Student: What surface does this minibinder cover on its target, the Ig-like C2-type domain of human cell adhesion molecule 2?

The target sequence is: PSVKIIPSTPFPQEGQPLILTCESKGKPLPEPVLWTKDGGELPDPDRMVVSGRELNILFLNKTDNGTYRCEATNTIGQSSAEYVLI

The 86-residue starting binder is: HPAVRRVEKLVRFYRGNLEEAERDGASLDMLRMYPKVGQIIEAKLEALEGLKSPKARREVKELLRDIREIIRRQRKLVREEERRQH

The two are predicted to dock like this:
């Protein structure tokens, strides 16, 4: 089954929170999932908090634009999804 | 203590978000995010309760009281908006 990233709002705004949820359309994903930004580590670990399948961006900065990726691996294989924040 | 200062900034920012929502209103989708962010901040403060400095412990206790009150007010806003829409 595929995974997808569900944003907490279709209209993210600078200074407001944004929560990205990594969900599959069949079975629950194993936890934890791996979150990356632009192919690298998430910036600002105090502000960007991974909890289970969620990436919690406590408030959005102008520099948060980019491509976020969640990746889940289990004994069967690996799945990932991307979300582009502008 | 630097860790306490970092979370204090989050509490101050979150208080501003609450005050703005109380003054100007916010969409239900946005209001529903606020208690979740507050709980993350609360958890960060709870992790700091073990600091050895009495001053730091006192500061953390005060911030915990602050964030818990903010969460209560945000949950009230969510309940009021949900009731108004249903």
């Amino acid at each position: 089954p595929s995974v997808k990233i569900i944003p907490s709002t279709p209209f993210p705004q600078e200074g407001q929170p944004l929560i990205l949820t990594c969900e599959s359309k069949g079975k629950p994903l194993p936890e934890p999932v791996l979150w990356t930004k632009d192919g690298g580590e998430l910036p600002d670990p105090d502000r960007m908090v991974v909890s289970g399948r969620e990436l919690n961006i406590l408030f959005l900065n102008k520099t948060d634009n980019g491509t976020y990726r969640c990746e889940a691996t289990n004994t069967i294989g690996q799945s990932s999804a991307e979300y582009v924040l502008i | 203590h630097p860790a306490v200062r970092r979370v204090e900034k989050l509490v101050r920012f979150y208080r501003g978000n609450l005050e703005e929502a109380e003054r100007d209103g916010a969409s239900l989708d946005m209001l529903r995010m606020y208690p979740k962010v507050g709980q993350i901040i609360e958890a960060k403060l709870e992790a700091l309760e073990g600091l050895k400095s009495p001053k730091a412990r006192r500061e953390v206790k005060e911030l915990l009281r602050d964030i818990r009150e903010i969460i209560r007010r945000q949950r009230k806003l969510v309940r009021e908006e949900e009731r108004r829409q249903h």

Tutor: It covers a patch of loops and strands, where the target's nonpolar P17, I19, V49, L58 and F59 lie among polar S8, Q16 and N56 and acidic D46 and E54. The binder meets it with helices 1 and 2. Every structure and binding outcome here is computed, not measured. We compare each variant with the reference, the best design so far, beginning with the starting binder.

Student: Is predicted binding diminished in the N17V variant?

Tutor: No, it is about the same. Binder N17, on helix 1, only grazes target G15 and Q16, as does valine, so removing the amide seems to cost little here. Binder M30 gains a contact with target T9, but the reference stays.

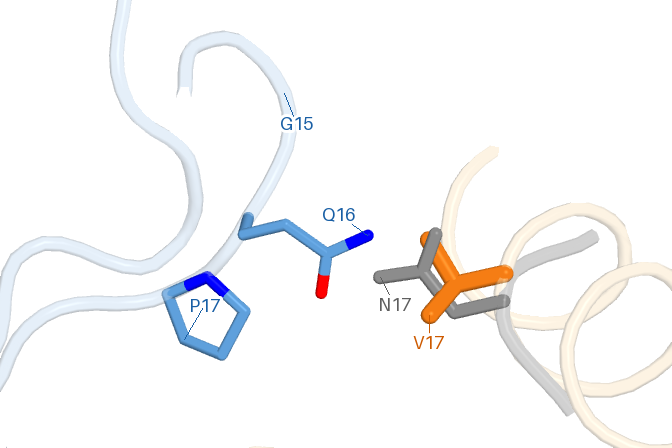
Binder swap N17V beside target G15, Q16 and P17, with the old side chain gray, the new one orange and target residues blue. In every panel, a dashed line is a polar contact in that particular model; the text follows the consensus of the predictions, so the two can differ.

Student: What would you anticipate from M33Q?

Tutor: Essentially no change in predicted binding. On helix 2, methionine lies against target S8, T9 and P17, while the more polar glutamine meets S8 and I19. Binder M30 picks up target P17, which may compensate. The swap is not kept.

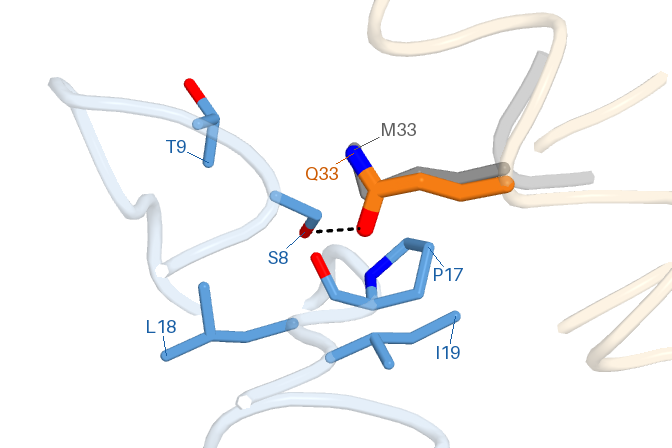
Binder swap M33Q with target S8, T9, P17 and I19.

Student: Describe the predicted consequence of F13L with V37W.

Tutor: Decline. In the reference, binder F13 on helix 1 rests on target G15 and F59, and binder V37 on helix 2 sits against target P17 and L58. The variant cannot be placed reliably, so its contacts are unknown. Tryptophan may be too bulky for valine's place, though the two swaps are not separated.

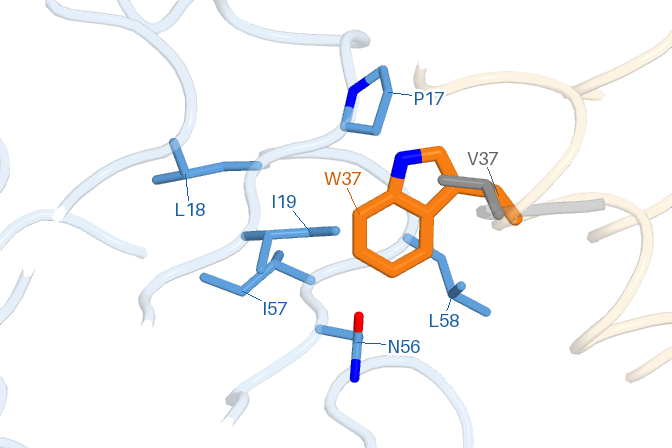
Binder swap V37W with target P17, I19, N56 and L58.

Student: True or false: L10M costs the binder some binding.

Tutor: False; predicted binding is retained. Binder L10, on helix 1, touches target L58 and F59. Methionine, also nonpolar but longer, keeps both and reaches target D46, while binder M30 adds target T9. The extra contacts bring no clear advantage, so leucine stays.

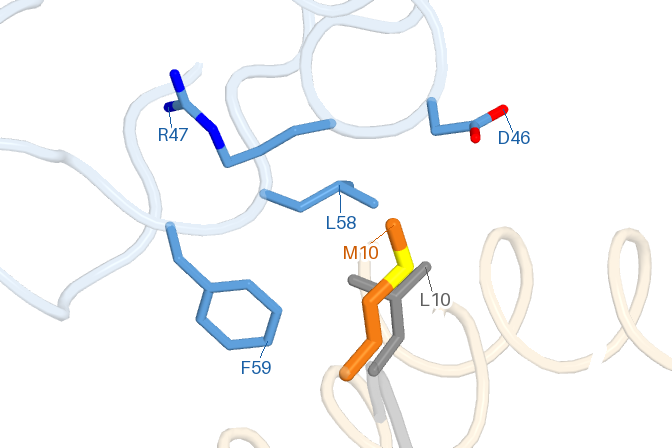
Binder swap L10M with target D46, R47, L58 and F59.

Student: Is binding worse or better with N17F and I40G?

Tutor: Worse, by prediction, with no dependable bound arrangement. Binder N17 only skims target G15 and Q16, but binder I40, on helix 2, nestles against target V49, N56 and L58. Glycine removes that side chain and tends to loosen helices. That is a plausible cause, although the new phenylalanine may contribute.

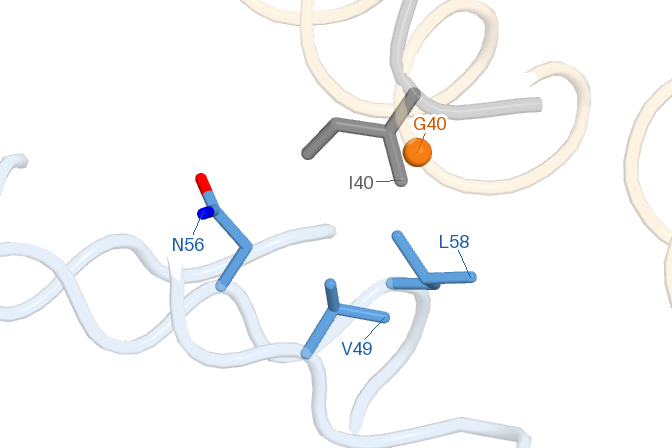
Binder swap I40G with target V49, N56 and L58.

Student: Does Y14A diminish binding?

Tutor: No; predicted binding is greatly enhanced. Binder Y14, on helix 1, has no consistent target contact, and alanine only brushes target F59. The gains appear on helix 2, where binder M33, V37 and K44 add packing against target I19, F59 and D46, respectively. Perhaps removing the bulky ring lets the binder settle more closely. This variant becomes the reference.

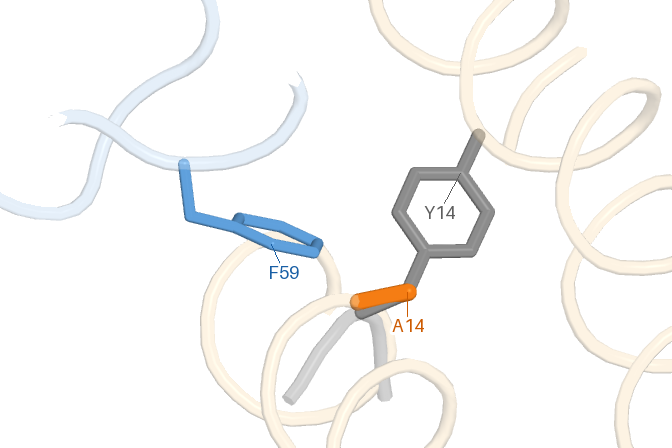
Binder swap Y14A beside target F59.

Student: What would you expect from A14P with I41V?

Tutor: A large predicted decline. Proline loses alanine's light touch on target F59. On helix 2, binder I41 grazes target L58 and F59, whereas the shorter valine grazes only L58. Binder L10 trades both those residues for target D46, and binder N17 loses a hydrogen bond to the backbone of target G15. Proline may distort helix 1, but valine could share the blame.

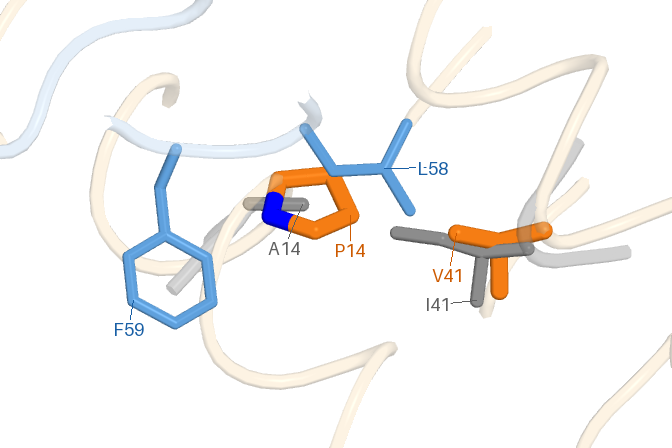
Binder swaps I41V and A14P with target L58 and F59.

Student: What is the predicted effect of D29N?

Tutor: None. Binder D29, on helix 2, hardly meets target S8. Asparagine, whose amide can donate hydrogen bonds, forms one with that residue's backbone. It may merely replace a bond to water, and the reference is unchanged.

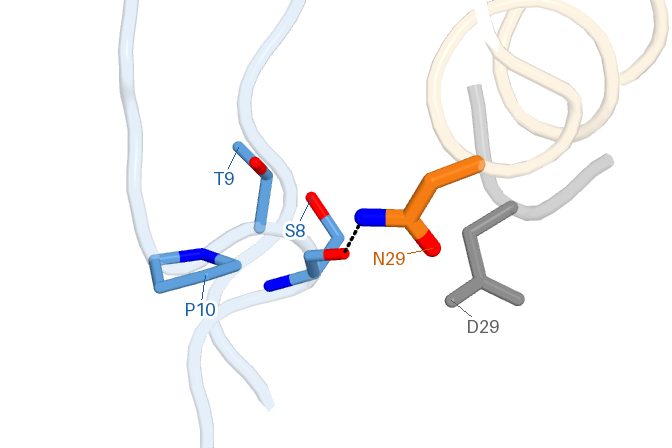
Binder swap D29N with target S8, T9 and P10.

Student: True or false: R6Y with I41K costs some binding.

Tutor: True, predicted binding falls sharply, and no trustworthy complex emerges. In the reference, binder R6 on helix 1 forms a salt bridge with target D46, which tyrosine cannot make. Lysine replaces binder I41 with a charge beside the target's nonpolar L58 and F59. Either change could matter.

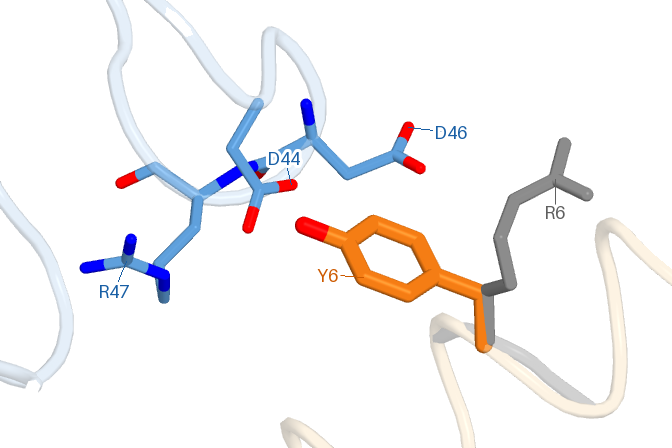
Binder swap R6Y, laid onto the earlier design's pose, with target D44, D46 and R47.

Student: Is binding worse or better with R6T?

Tutor: Neither; the prediction is about level, and arginine stays. Threonine touches target D46 without the salt bridge. That bridge therefore looks dispensable, which suggests the previous decline comes from the lysine or from tyrosine's bulk.

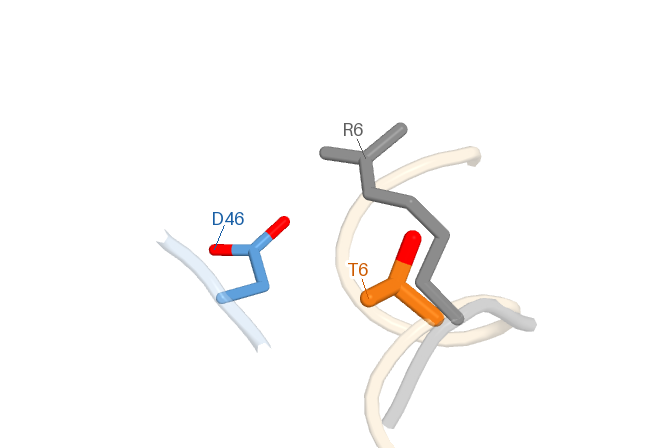
Binder swap R6T beside target D46.

Student: Is binding diminished with D29P and K36N?

Tutor: Yes, it is predicted to weaken. Binder K36, on helix 2, lays its long chain against target I19 and pairs its charge with target E54. The short, neutral asparagine does neither. Proline loses the faint contact with target S8, and binder L10 leaves target L58. Losing lysine's contacts is a reasonable explanation, but proline could also disturb the helix.

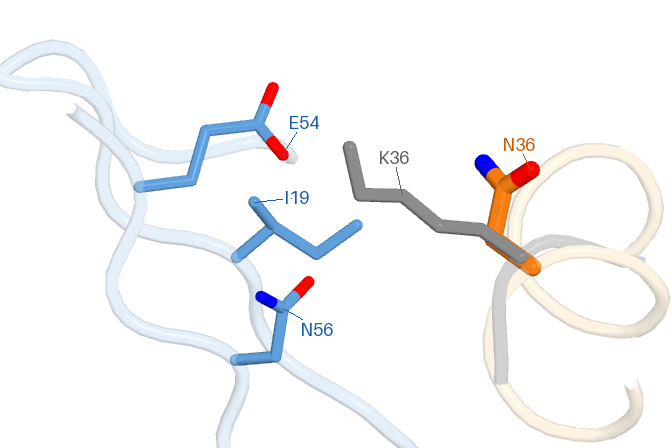
Binder swap K36N with target I19, E54 and N56.

Student: What outcome would you anticipate for L10F with F13W?

Tutor: Essentially no predicted change. Binder F10 keeps leucine's contacts with target L58 and F59 and adds target D46 and R47. Binder W13 leans on target F59, as phenylalanine does. This side of helix 1 seems to accept larger rings without rewarding them, and neither swap is kept.

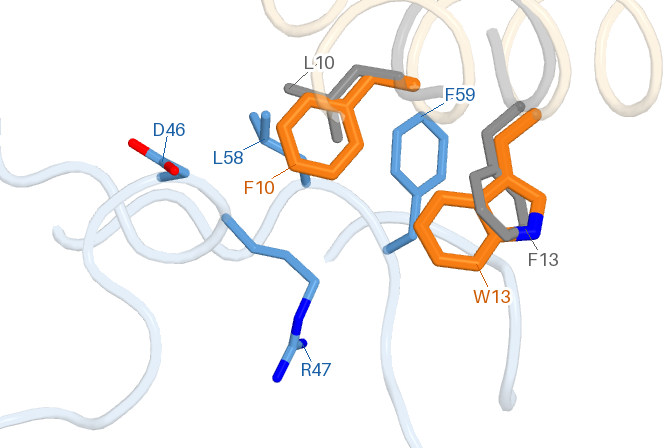
Binder swaps L10F and F13W with target D46, R47, L58 and F59.

Student: Give me a verdict on the predicted effect of L10M, now that the binder carries Y14A.

Tutor: None. Methionine keeps target F59 and exchanges target L58 for D46, while binder K44 goes from packing against that aspartate to forming a salt bridge with it. These shifts may balance out, and leucine stays.

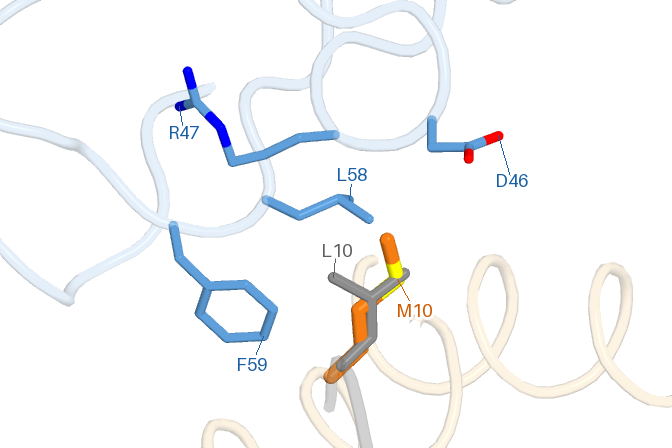
Binder swap L10M beside target D46, R47, L58 and F59.

Student: True or false: F13K with Y34Q costs some binding.

Tutor: False; it gains predicted binding and becomes the reference. Binder K13 still lies against target F59, presumably through its hydrocarbon stem. On helix 2, binder Y34 hydrogen-bonds to target Q16 and covers target P17, whereas glutamine only brushes Q16. Binder L10 also loses target L58. These contacts don't explain the gain, and neither swap can take the credit alone.

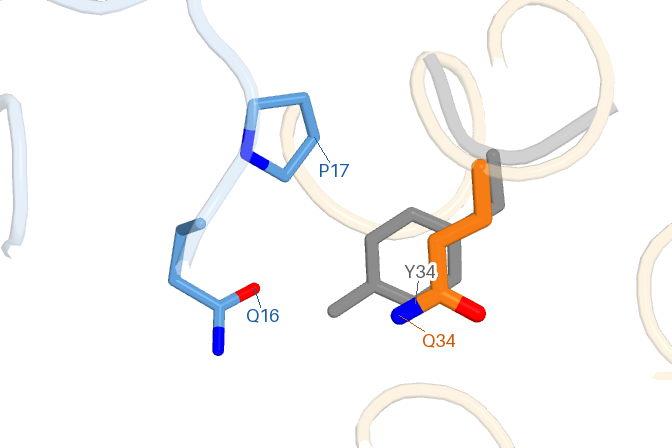
Binder swap Y34Q with target Q16 and P17.

Student: Is binding worse or better with L10M and V37Y?

Tutor: Far worse in the prediction, with no reliable placement on the target. In the reference, binder L10 touches target F59, and binder V37 fits among target P17, L58 and F59. Since L10M alone is neutral in earlier backgrounds, crowding by tyrosine is the likelier cause. That also fits the decline of the variant containing V37W.

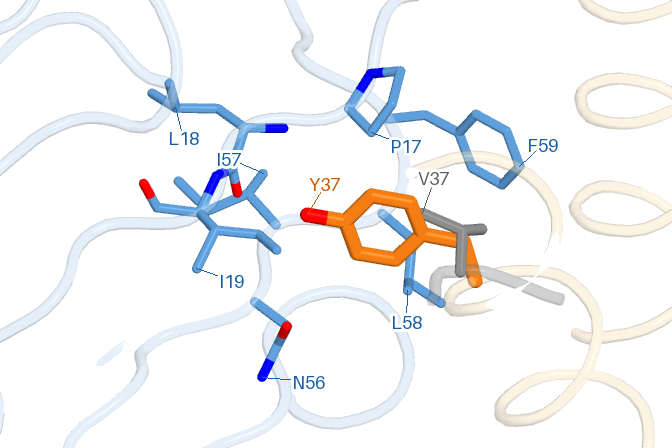
Binder swap V37Y with target P17, I19, N56, L58 and F59.

Student: Is binding diminished with D29N and P35L?

Tutor: No; it is predicted to improve, and both swaps are kept. Binder N29 again turns a glancing contact with target S8 into a hydrogen bond to its backbone. Binder position 35, in helix 2, has no lasting target contact as proline or leucine. Nearby, binder M30 and Q34 gain packing against target P17, and Q34 hydrogen-bonds to target Q16. Because D29N alone is neutral earlier, removing proline may help by making the helix more regular, though P35L is never seen alone.

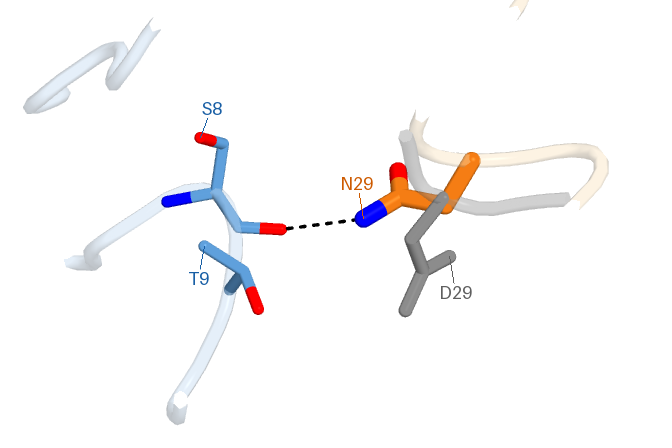
Binder swap D29N with target S8 and T9.

Student: Which design ranks best overall?

Tutor: That last variant, which carries F13K, Y14A, D29N, Y34Q and P35L. It is predicted to bind far better than the start, with a confidently modelled interface.

Its sequence is: HPAVRRVEKLVRKARGNLEEAERDGASLNMLRMQLKVGQIIEAKLEALEGLKSPKARREVKELLRDIREIIRRQRKLVREEERRQH

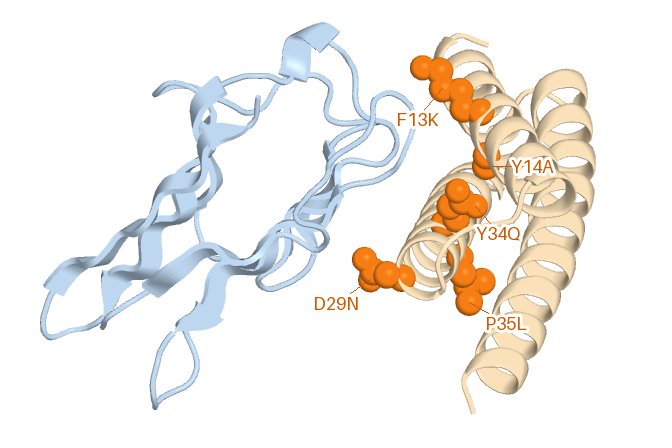
The whole final complex, with the target pale blue, the binder pale orange and side chains that differ from the start as orange spheres.

Student: So what does this target want from a binder?

Tutor: The predictions favor a compact nonpolar center, with binder V37, I40 and I41 together covering target P17, V49, L58 and F59. Binder position 10 joins them at target F59 and accepts leucine, methionine or, alongside F13W, phenylalanine. Binder position 13 need not be aromatic, and alanine is strongly preferred to tyrosine at 14.

Around that center, the favored design has binder K36 spanning target I19 and E54, and binder R6 and K44 meeting target D46, though threonine serves about as well at 6. The binder's amides N17, N29 and Q34 supply hydrogen bonds to the target's loops, while its M30 and M33 lie against target P17.

The predictions argue against large rings at binder position 37, glycine at 40, lysine at 41, loss of the lysine at 36, and proline within either contact helix. Each of those cautions is inferred from paired swaps. Extra contacts alone often leave predicted binding unchanged, so positions with little direct contact, such as the binder's 14 and 35, deserve attention too.